# Side-chain changes in a minibinder against a PqqD family protein

The target was a PqqD family protein from Bacteroidaceae.

Target sequence: MRVRNDLKLRKIGNKYVLVEVRDSHANLTDVFTLNATAACLWQRMCEGDFTDQELAEWVCERFEVNIDTALGDINRQLNEWKKYNLLVQDK

Starting binder sequence: GPPKLKYRKPRSIRPVPAAKLRALKRRHRAKFKKPAGELSEKEWQQFDRIMGEVIFPGGAEEDEDQ

Folding the sequences together gives this model.
């Protein structure tokens, strides 16, 4: 699983937005807001392919959270991002 | 090892409201006259300020779990 490469994460003050960058005459297609934790996840996911277990372990190394909580939160977040077509599936 | 950060659940908020997205599209087109994929980093910094004004019009003080 991996993130799309046509999205730009921009930091605006202490807020984060994902901007869809498409089309030679484009216009923005969609803009999403993220909190700092989601932005941090997005940046790690941009570094290469991932599984939810790998992300959960990565999160536990950096944040005060146990693995079961991190895994549940990451599964929920990835499902939301799939719903918005922000992830590329293997196939 | 290094101290761990305080954890807040990851959250992405829904796409910005359609009216704000339309305003961003108008301002982008008027200012740059080229596709977003062709913006330089300097142009992106200019657009970041525009996005902040449109998306967060009272400043960026809204809830991060602090």
């Amino acid at each position: 699983m991996r993130v799309r490469n046509d999205l730009k994460l921009r930091k605006i003050g202490n807020k984060y937005v994902l901007v869809e960058v498409r089309d030679s005459h484009a216009n923005l297609t969609d803009v999403f807001t993220l909190n700092a934790t989601a932005a941090c996840l997005w940046q790690r996911m941009c570094e290469g392919d991932f599984t939810d277990q790998e992300l959960a372990e990565w999160v536990c190394e950096r944040f005060e959270v146990n693995i079961d909580t991190a895994l549940g939160d990451i599964n929920r977040q990835l499902n939301e991002w799939k719903k918005y077509n922000l992830l590329v599936q293997d196939k | 090892g290094p101290p761990k950060l305080k954890y807040r659940k990851p959250r992405s908020i829904r796409p910005v409201p359609a009216a704000k997205l339309r305003a961003l599209k108008r301002r982008h087109r008027a200012k740059f006259k080229k596709p977003a994929g062709e913006l330089s980093e300097k142009e992106w910094q200019q657009f970041d300020r525009i996005m902040g004004e449109v998306i967060f019009p009272g400043g960026a003080e809204e809830d991060e779990d602090q």

All structures and effects were computational predictions, and nothing was measured in a laboratory.

## 1. Positions 48 and 60

The first round changed D to I at position 48 and A to Y at position 60 of the binder, and the modelled interaction got weaker. In the binder's second helix, D48 had formed a salt bridge with target R10. Isoleucine touched target R10 and I12 but could not pair with the charge, and binder W44 and M51 also lost contact with R10. In a binder loop, Y60 reached target I12, G13 and N14. The lost salt bridge was a plausible cause, although the changes were not separated. The starting design remained the baseline.

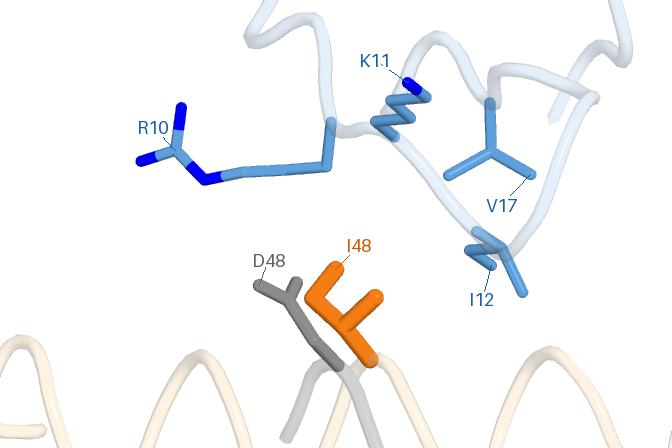
D to I at binder position 48, with the old side chain in gray, the new one in orange and target R10, K11, I12 and V17 in blue. Throughout, dashed lines are the polar contacts of just the one model drawn; the text follows the consensus of the predictions, so the two can differ.

## 2. Position 48

On its own, D to H at position 48 was predicted to diminish binding. Histidine still lay against target R10 but formed no salt bridge, and binder K25 lost its hydrogen bond to target L28. Both replacements of D48 had removed the negative charge, suggesting that proximity to this arginine was insufficient without an acidic partner. Aspartate was retained.

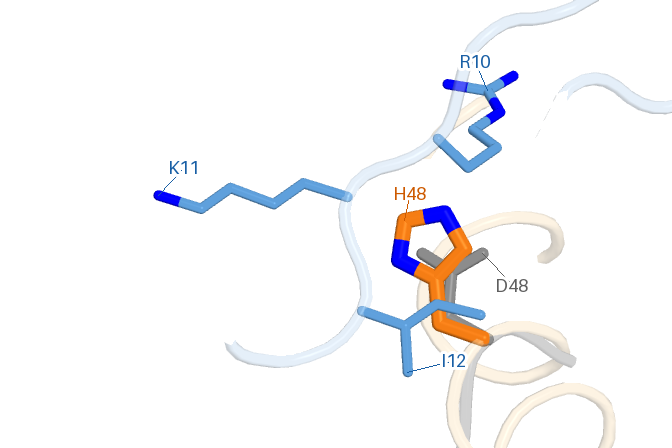
D to H at binder position 48, beside target R10, K11 and I12.

## 3. Position 25

Changing K to L at position 25, in the binder's first helix, gave lower predicted affinity and was not kept. Leucine preserved the contact with target L28 but had no amino group to hydrogen-bond with its backbone. Contacts elsewhere were both gained and lost, including the loss of one between binder M51 and target R10, so the cause remained unclear.

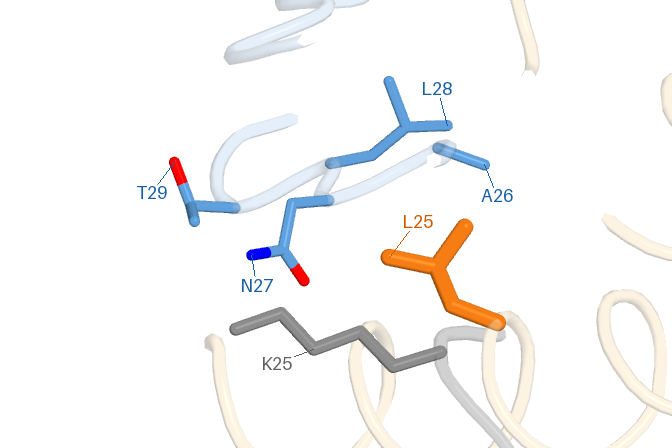
K to L at binder position 25, with target A26, N27, L28 and T29.

## 4. Position 47

With F to Y at position 47, predicted affinity was about the same, and the baseline stood. Phenylalanine in the binder's second helix had rested against target L28, whereas the more polar tyrosine found no consistent partner. The hydrogen bond from binder K25 to target L28 also disappeared, suggesting that neither interaction was essential.

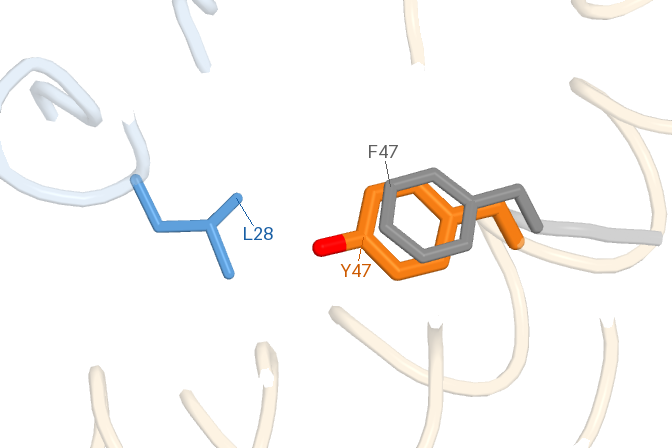
F to Y at binder position 47, near target L28.

## 5. Position 8

A change from R to T at position 8 left the modelled interaction essentially unaltered and was not adopted. Both residues hydrogen-bonded to target T37 through the backbone of the binder's N-terminal loop, which probably explained why side-chain length and charge mattered little.

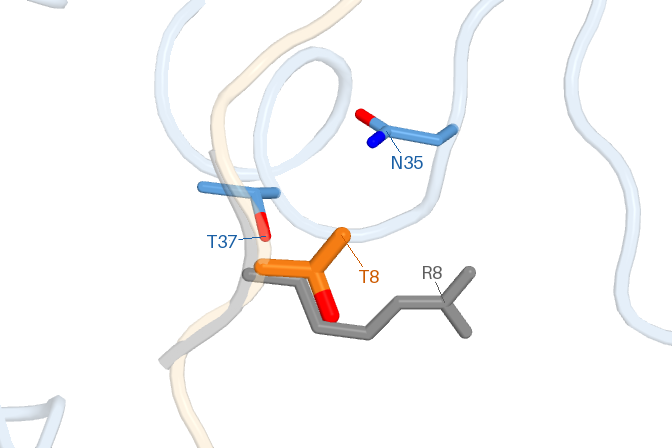
R to T at binder position 8, with target N35 and T37.

## 6. Position 14

Changing R to K at position 14 had no appreciable effect on predicted binding. The loop arginine only grazed target F32 and Y84, and lysine was similarly marginal beside these residues and target V31. An exchange that conserved charge apparently had little to disturb, and arginine stayed.

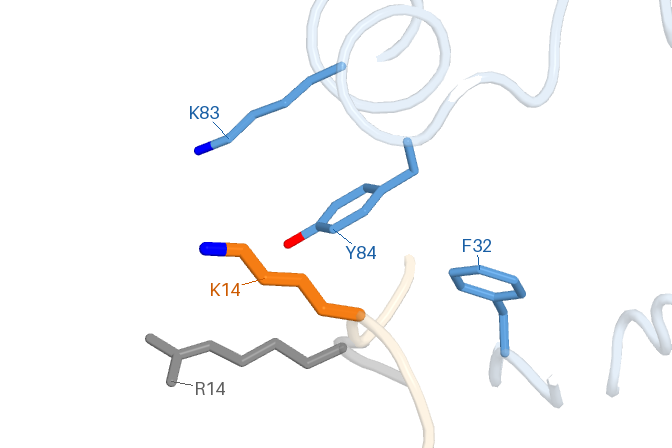
R to K at binder position 14, near target F32, K83 and Y84.

## 7. Position 9

The change from K to H at position 9 was predicted to boost binding, and it entered the baseline. At this loop position, histidine replaced lysine's salt bridge to target D73 with a hydrogen bond and kept the backbone bond to target N35. Nearby, binder I13 gained contact with target F32 and L34, while binder S12 lost its hydrogen bonds to target Q77 and W81. The benefit may have come from a loop that settled more closely against the target's nonpolar surface.

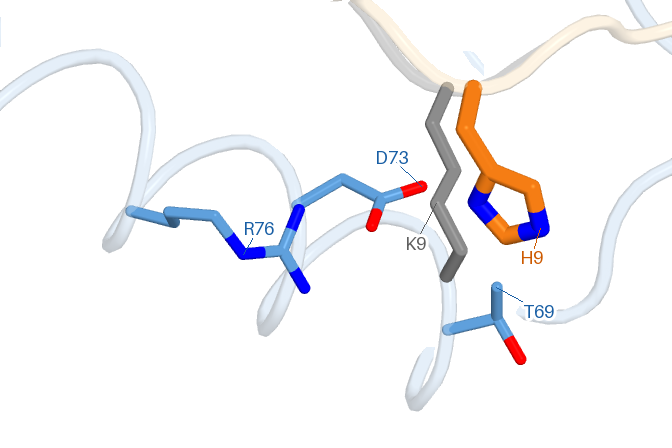
K to H at binder position 9, with target T69, D73 and R76.

## 8. Position 62

Predicted affinity held level with the new baseline after E to Y at position 62. The glutamate, in the binder's C-terminal tail, had made a backbone hydrogen bond to target K15, while tyrosine made no lasting contact. That bond appeared to contribute little, and the change was set aside.

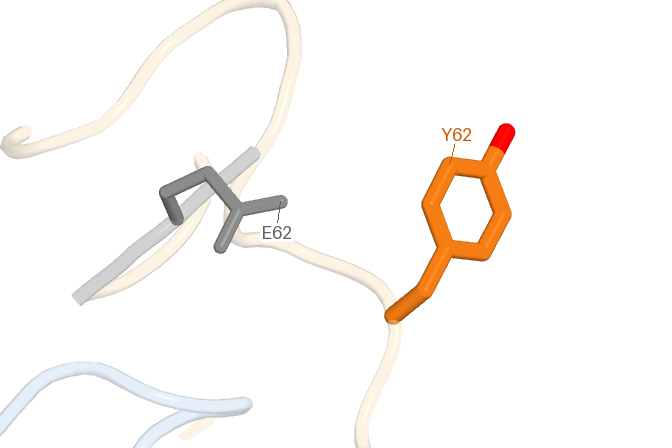
E to Y at binder position 62, with the old binder laid onto the new pose and no target residue close enough to draw.

## 9. Position 13

Changing I to W at position 13 was expected to reduce affinity and was not carried forward. The loop isoleucine had occupied a hydrophobic pocket formed by target F32, L34, W81 and Y84. Tryptophan instead lay along target T33, L34 and N35, forming a backbone bond to T33 as binder R14 lost its own. The large ring system probably could not fit the pocket and forced the loop to shift.

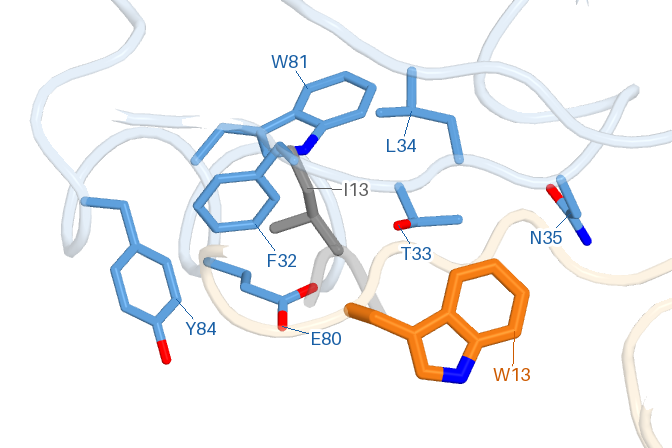
I to W at binder position 13, with target residues including F32, T33, L34, W81 and Y84.

## 10. Position 13

With I to P at position 13, the modelled interaction got stronger, and P13 joined H9 in the baseline. Proline retained the contacts with target F32, L34, W81 and Y84 and also reached L86. Among the shifts elsewhere, binder Y7 gained contact with target D73. The compact ring likely suited the pocket, and its restricted backbone may have helped hold the loop in its bound shape.

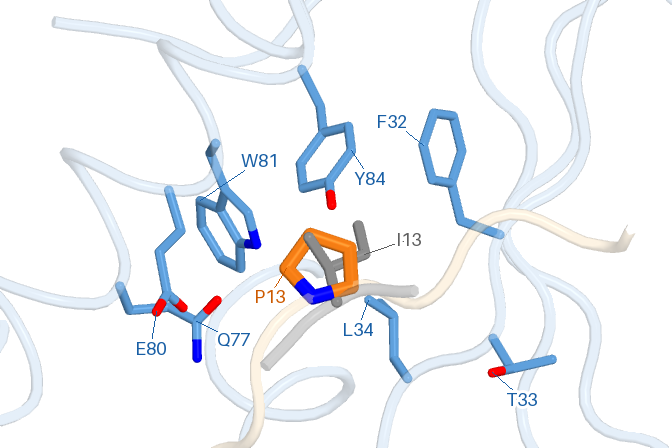
I to P at binder position 13, with target residues including F32, L34, W81 and Y84.

## 11. Position 66

At the binder's C terminus, Q to Y at position 66 lowered predicted affinity. Glutamine had touched target N14, whereas tyrosine had no stable partner. Binder K25 also lost its hydrogen bond to target L28 and gained contact with T29. These small peripheral differences did not clearly explain the outcome. Glutamine was kept.

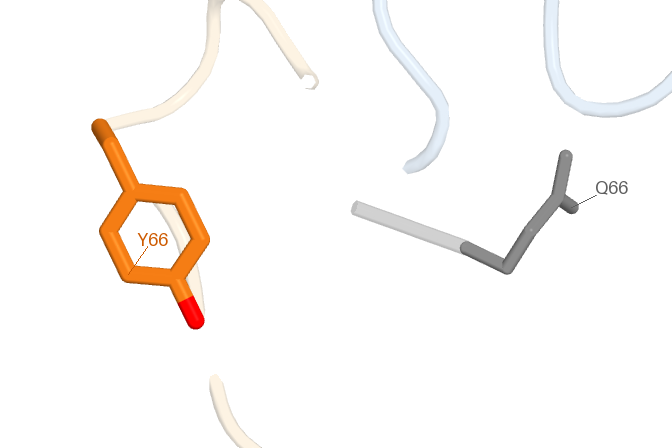
Q to Y at binder position 66, with the old binder laid onto the new pose and no target residue within drawing range.

## 12. Position 14

This round repeated R to K at position 14, now alongside binder H9 and P13, and predicted binding was comparable to the baseline. Either residue paired its backbone with that of target T33, an interaction that needs no particular side chain. Minor rearrangements elsewhere had no evident net effect, and the baseline was unchanged.

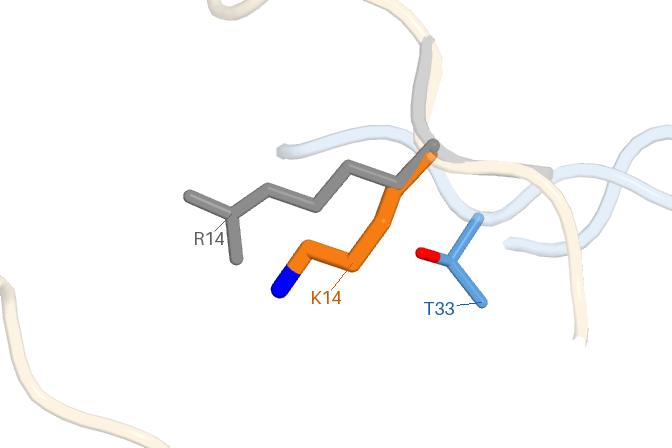
R to K at binder position 14, beside target T33.

## 13. Position 21

The modelled interaction weakened with L to S at position 21, so the change was dropped. From the binder's first helix, leucine had leaned against target D30 and V31, but serine only brushed target T29. The small polar side chain was probably too short to cover the nonpolar valine.

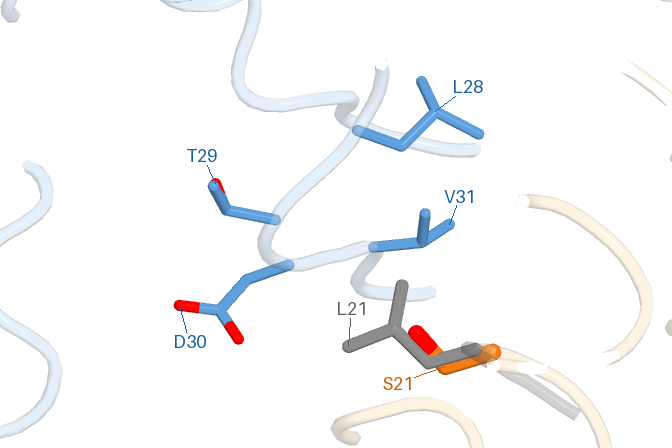
L to S at binder position 21, with target L28, T29, D30 and V31.

## 14. Positions 14 and 36

Combining R to K at position 14 with A to I at position 36 left expected affinity roughly where it was. Binder K14 maintained the backbone pairing with target T33. In the loop between the binder's helices, I36 touched target V21 as alanine had and added a backbone hydrogen bond to target A26. The added bond brought no evident advantage, and neither change was kept from this round.

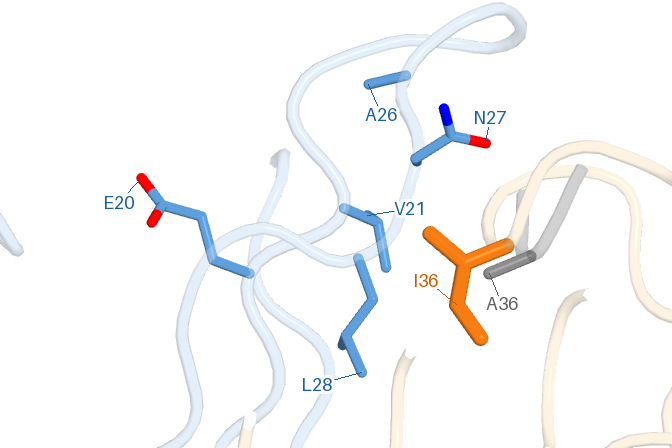
A to I at binder position 36, with target E20, V21, A26, N27 and L28.

## 15. Position 7

Changing Y to R at position 7 was predicted to diminish binding. The loop tyrosine had nestled against target V59, F63 and V65 while hydrogen-bonding to target D73. Arginine sustained none of these contacts, despite a charge complementary to the aspartate, and binder R8 lost its backbone bond to target T37. The site appeared to favor an aromatic ring with a polar tip, and tyrosine remained.

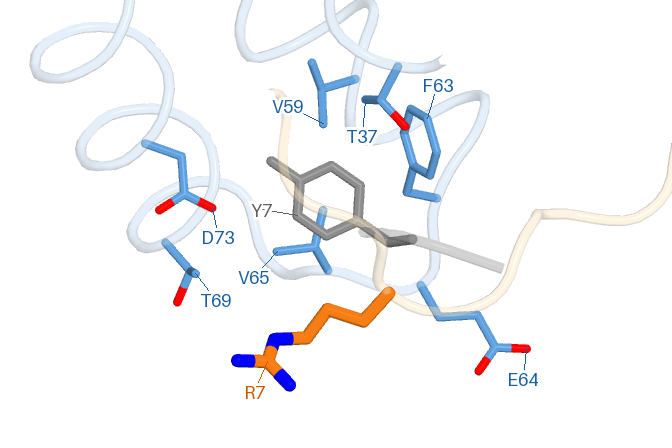
Y to R at binder position 7, with target residues including V59, F63, V65 and D73.

## 16. Positions 21 and 36

Together, L to R at position 21 and A to I at position 36 were expected to enhance affinity, and both passed into the baseline. Binder R21 kept the contact with target V31 and added a hydrogen bond to the backbone of target T29, consistent with arginine's long aliphatic stem and polar end. Binder I36 extended its contacts from target V21 to N27 and L28. The neutral result with I36 in round 14 hinted at a role for R21, but arginine was never tested alone, so the gain could be assigned only to the pair.

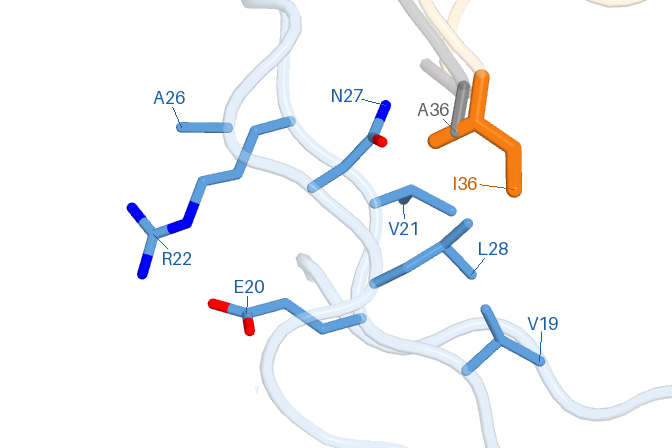
A to I at binder position 36, with target residues including V21, N27 and L28.

## 17. Positions 5 and 35

Predicted affinity was lower after L to A at position 5 and P to L at position 35, both in binder loops. Alanine kept the backbone bonds to target R62 and E64 and still touched F63, while binder L35 settled against target S24. Binder P13, however, lost contact with target L34. Either that loss or the smaller side chain at position 5 might have contributed, but the contacts singled out neither change. Both were discarded.

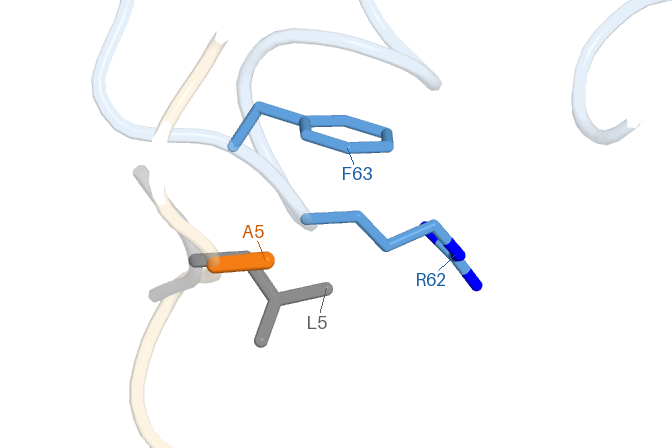
L to A at binder position 5, beside target R62 and F63.

## 18. Position 12

The change from S to P at position 12 made little difference to predicted binding. Both residues lay against target E80, suggesting that the binder loop tolerated the ring without benefiting from it. Serine was retained.

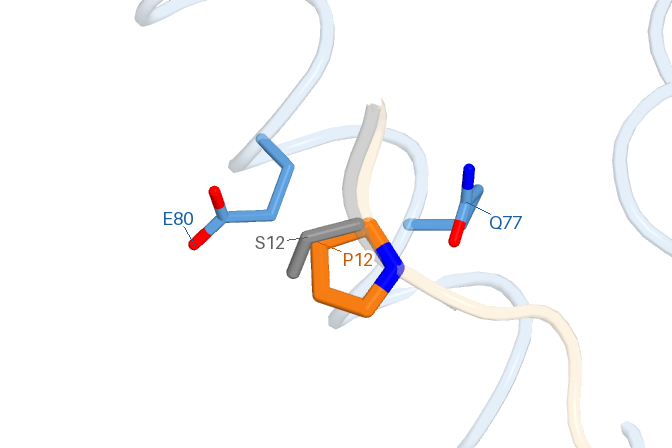
S to P at binder position 12, with target Q77 and E80.

## Best design and the target's preferences

The best design came from round 16 and carried K to H at position 9, I to P at position 13, L to R at position 21 and A to I at position 36. Its modelled interaction was far stronger than that of the starting design, and its interface was predicted with confidence.

Final binder sequence: GPPKLKYRHPRSPRPVPAAKRRALKRRHRAKFKKPIGELSEKEWQQFDRIMGEVIFPGGAEEDEDQ

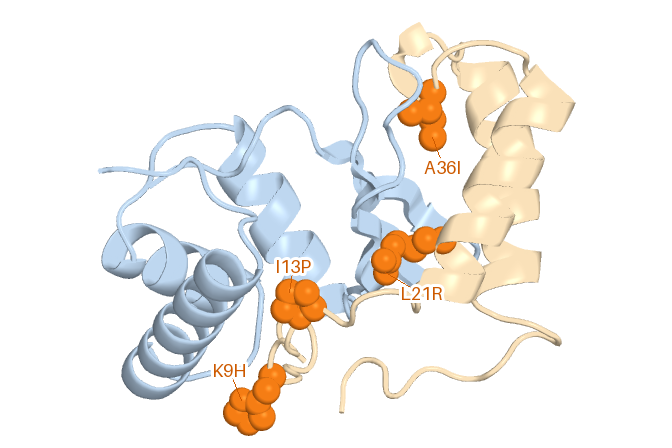
The final complex, with the target in pale blue, the binder in pale orange and the side chains that differ from the start as orange spheres.

The predictions favored an extended binder loop anchored by tyrosine at position 7 against target V59, F63 and V65, histidine at position 9 beside target D73, and a compact proline at position 13 in the pocket around target F32 and W81. Binder positions 8 and 14 bonded through the backbone and, like position 12, tolerated the replacements tried.

Further along the binder, the predictions favored a long side chain at position 21 that reached target V31, with the best result from arginine paired with isoleucine at position 36. They also favored an acidic residue at position 48 opposite target R10, which binder E41, W44 and M51 contacted as well.

The changes to avoid on predicted grounds were a bulky ring at position 13, arginine in place of the aromatic ring at position 7, a short polar residue at position 21 and loss of the charge at position 48. Leucine at position 25, tyrosine at position 66 and the pairing of alanine at position 5 with leucine at position 35 were also disfavored, for less certain reasons.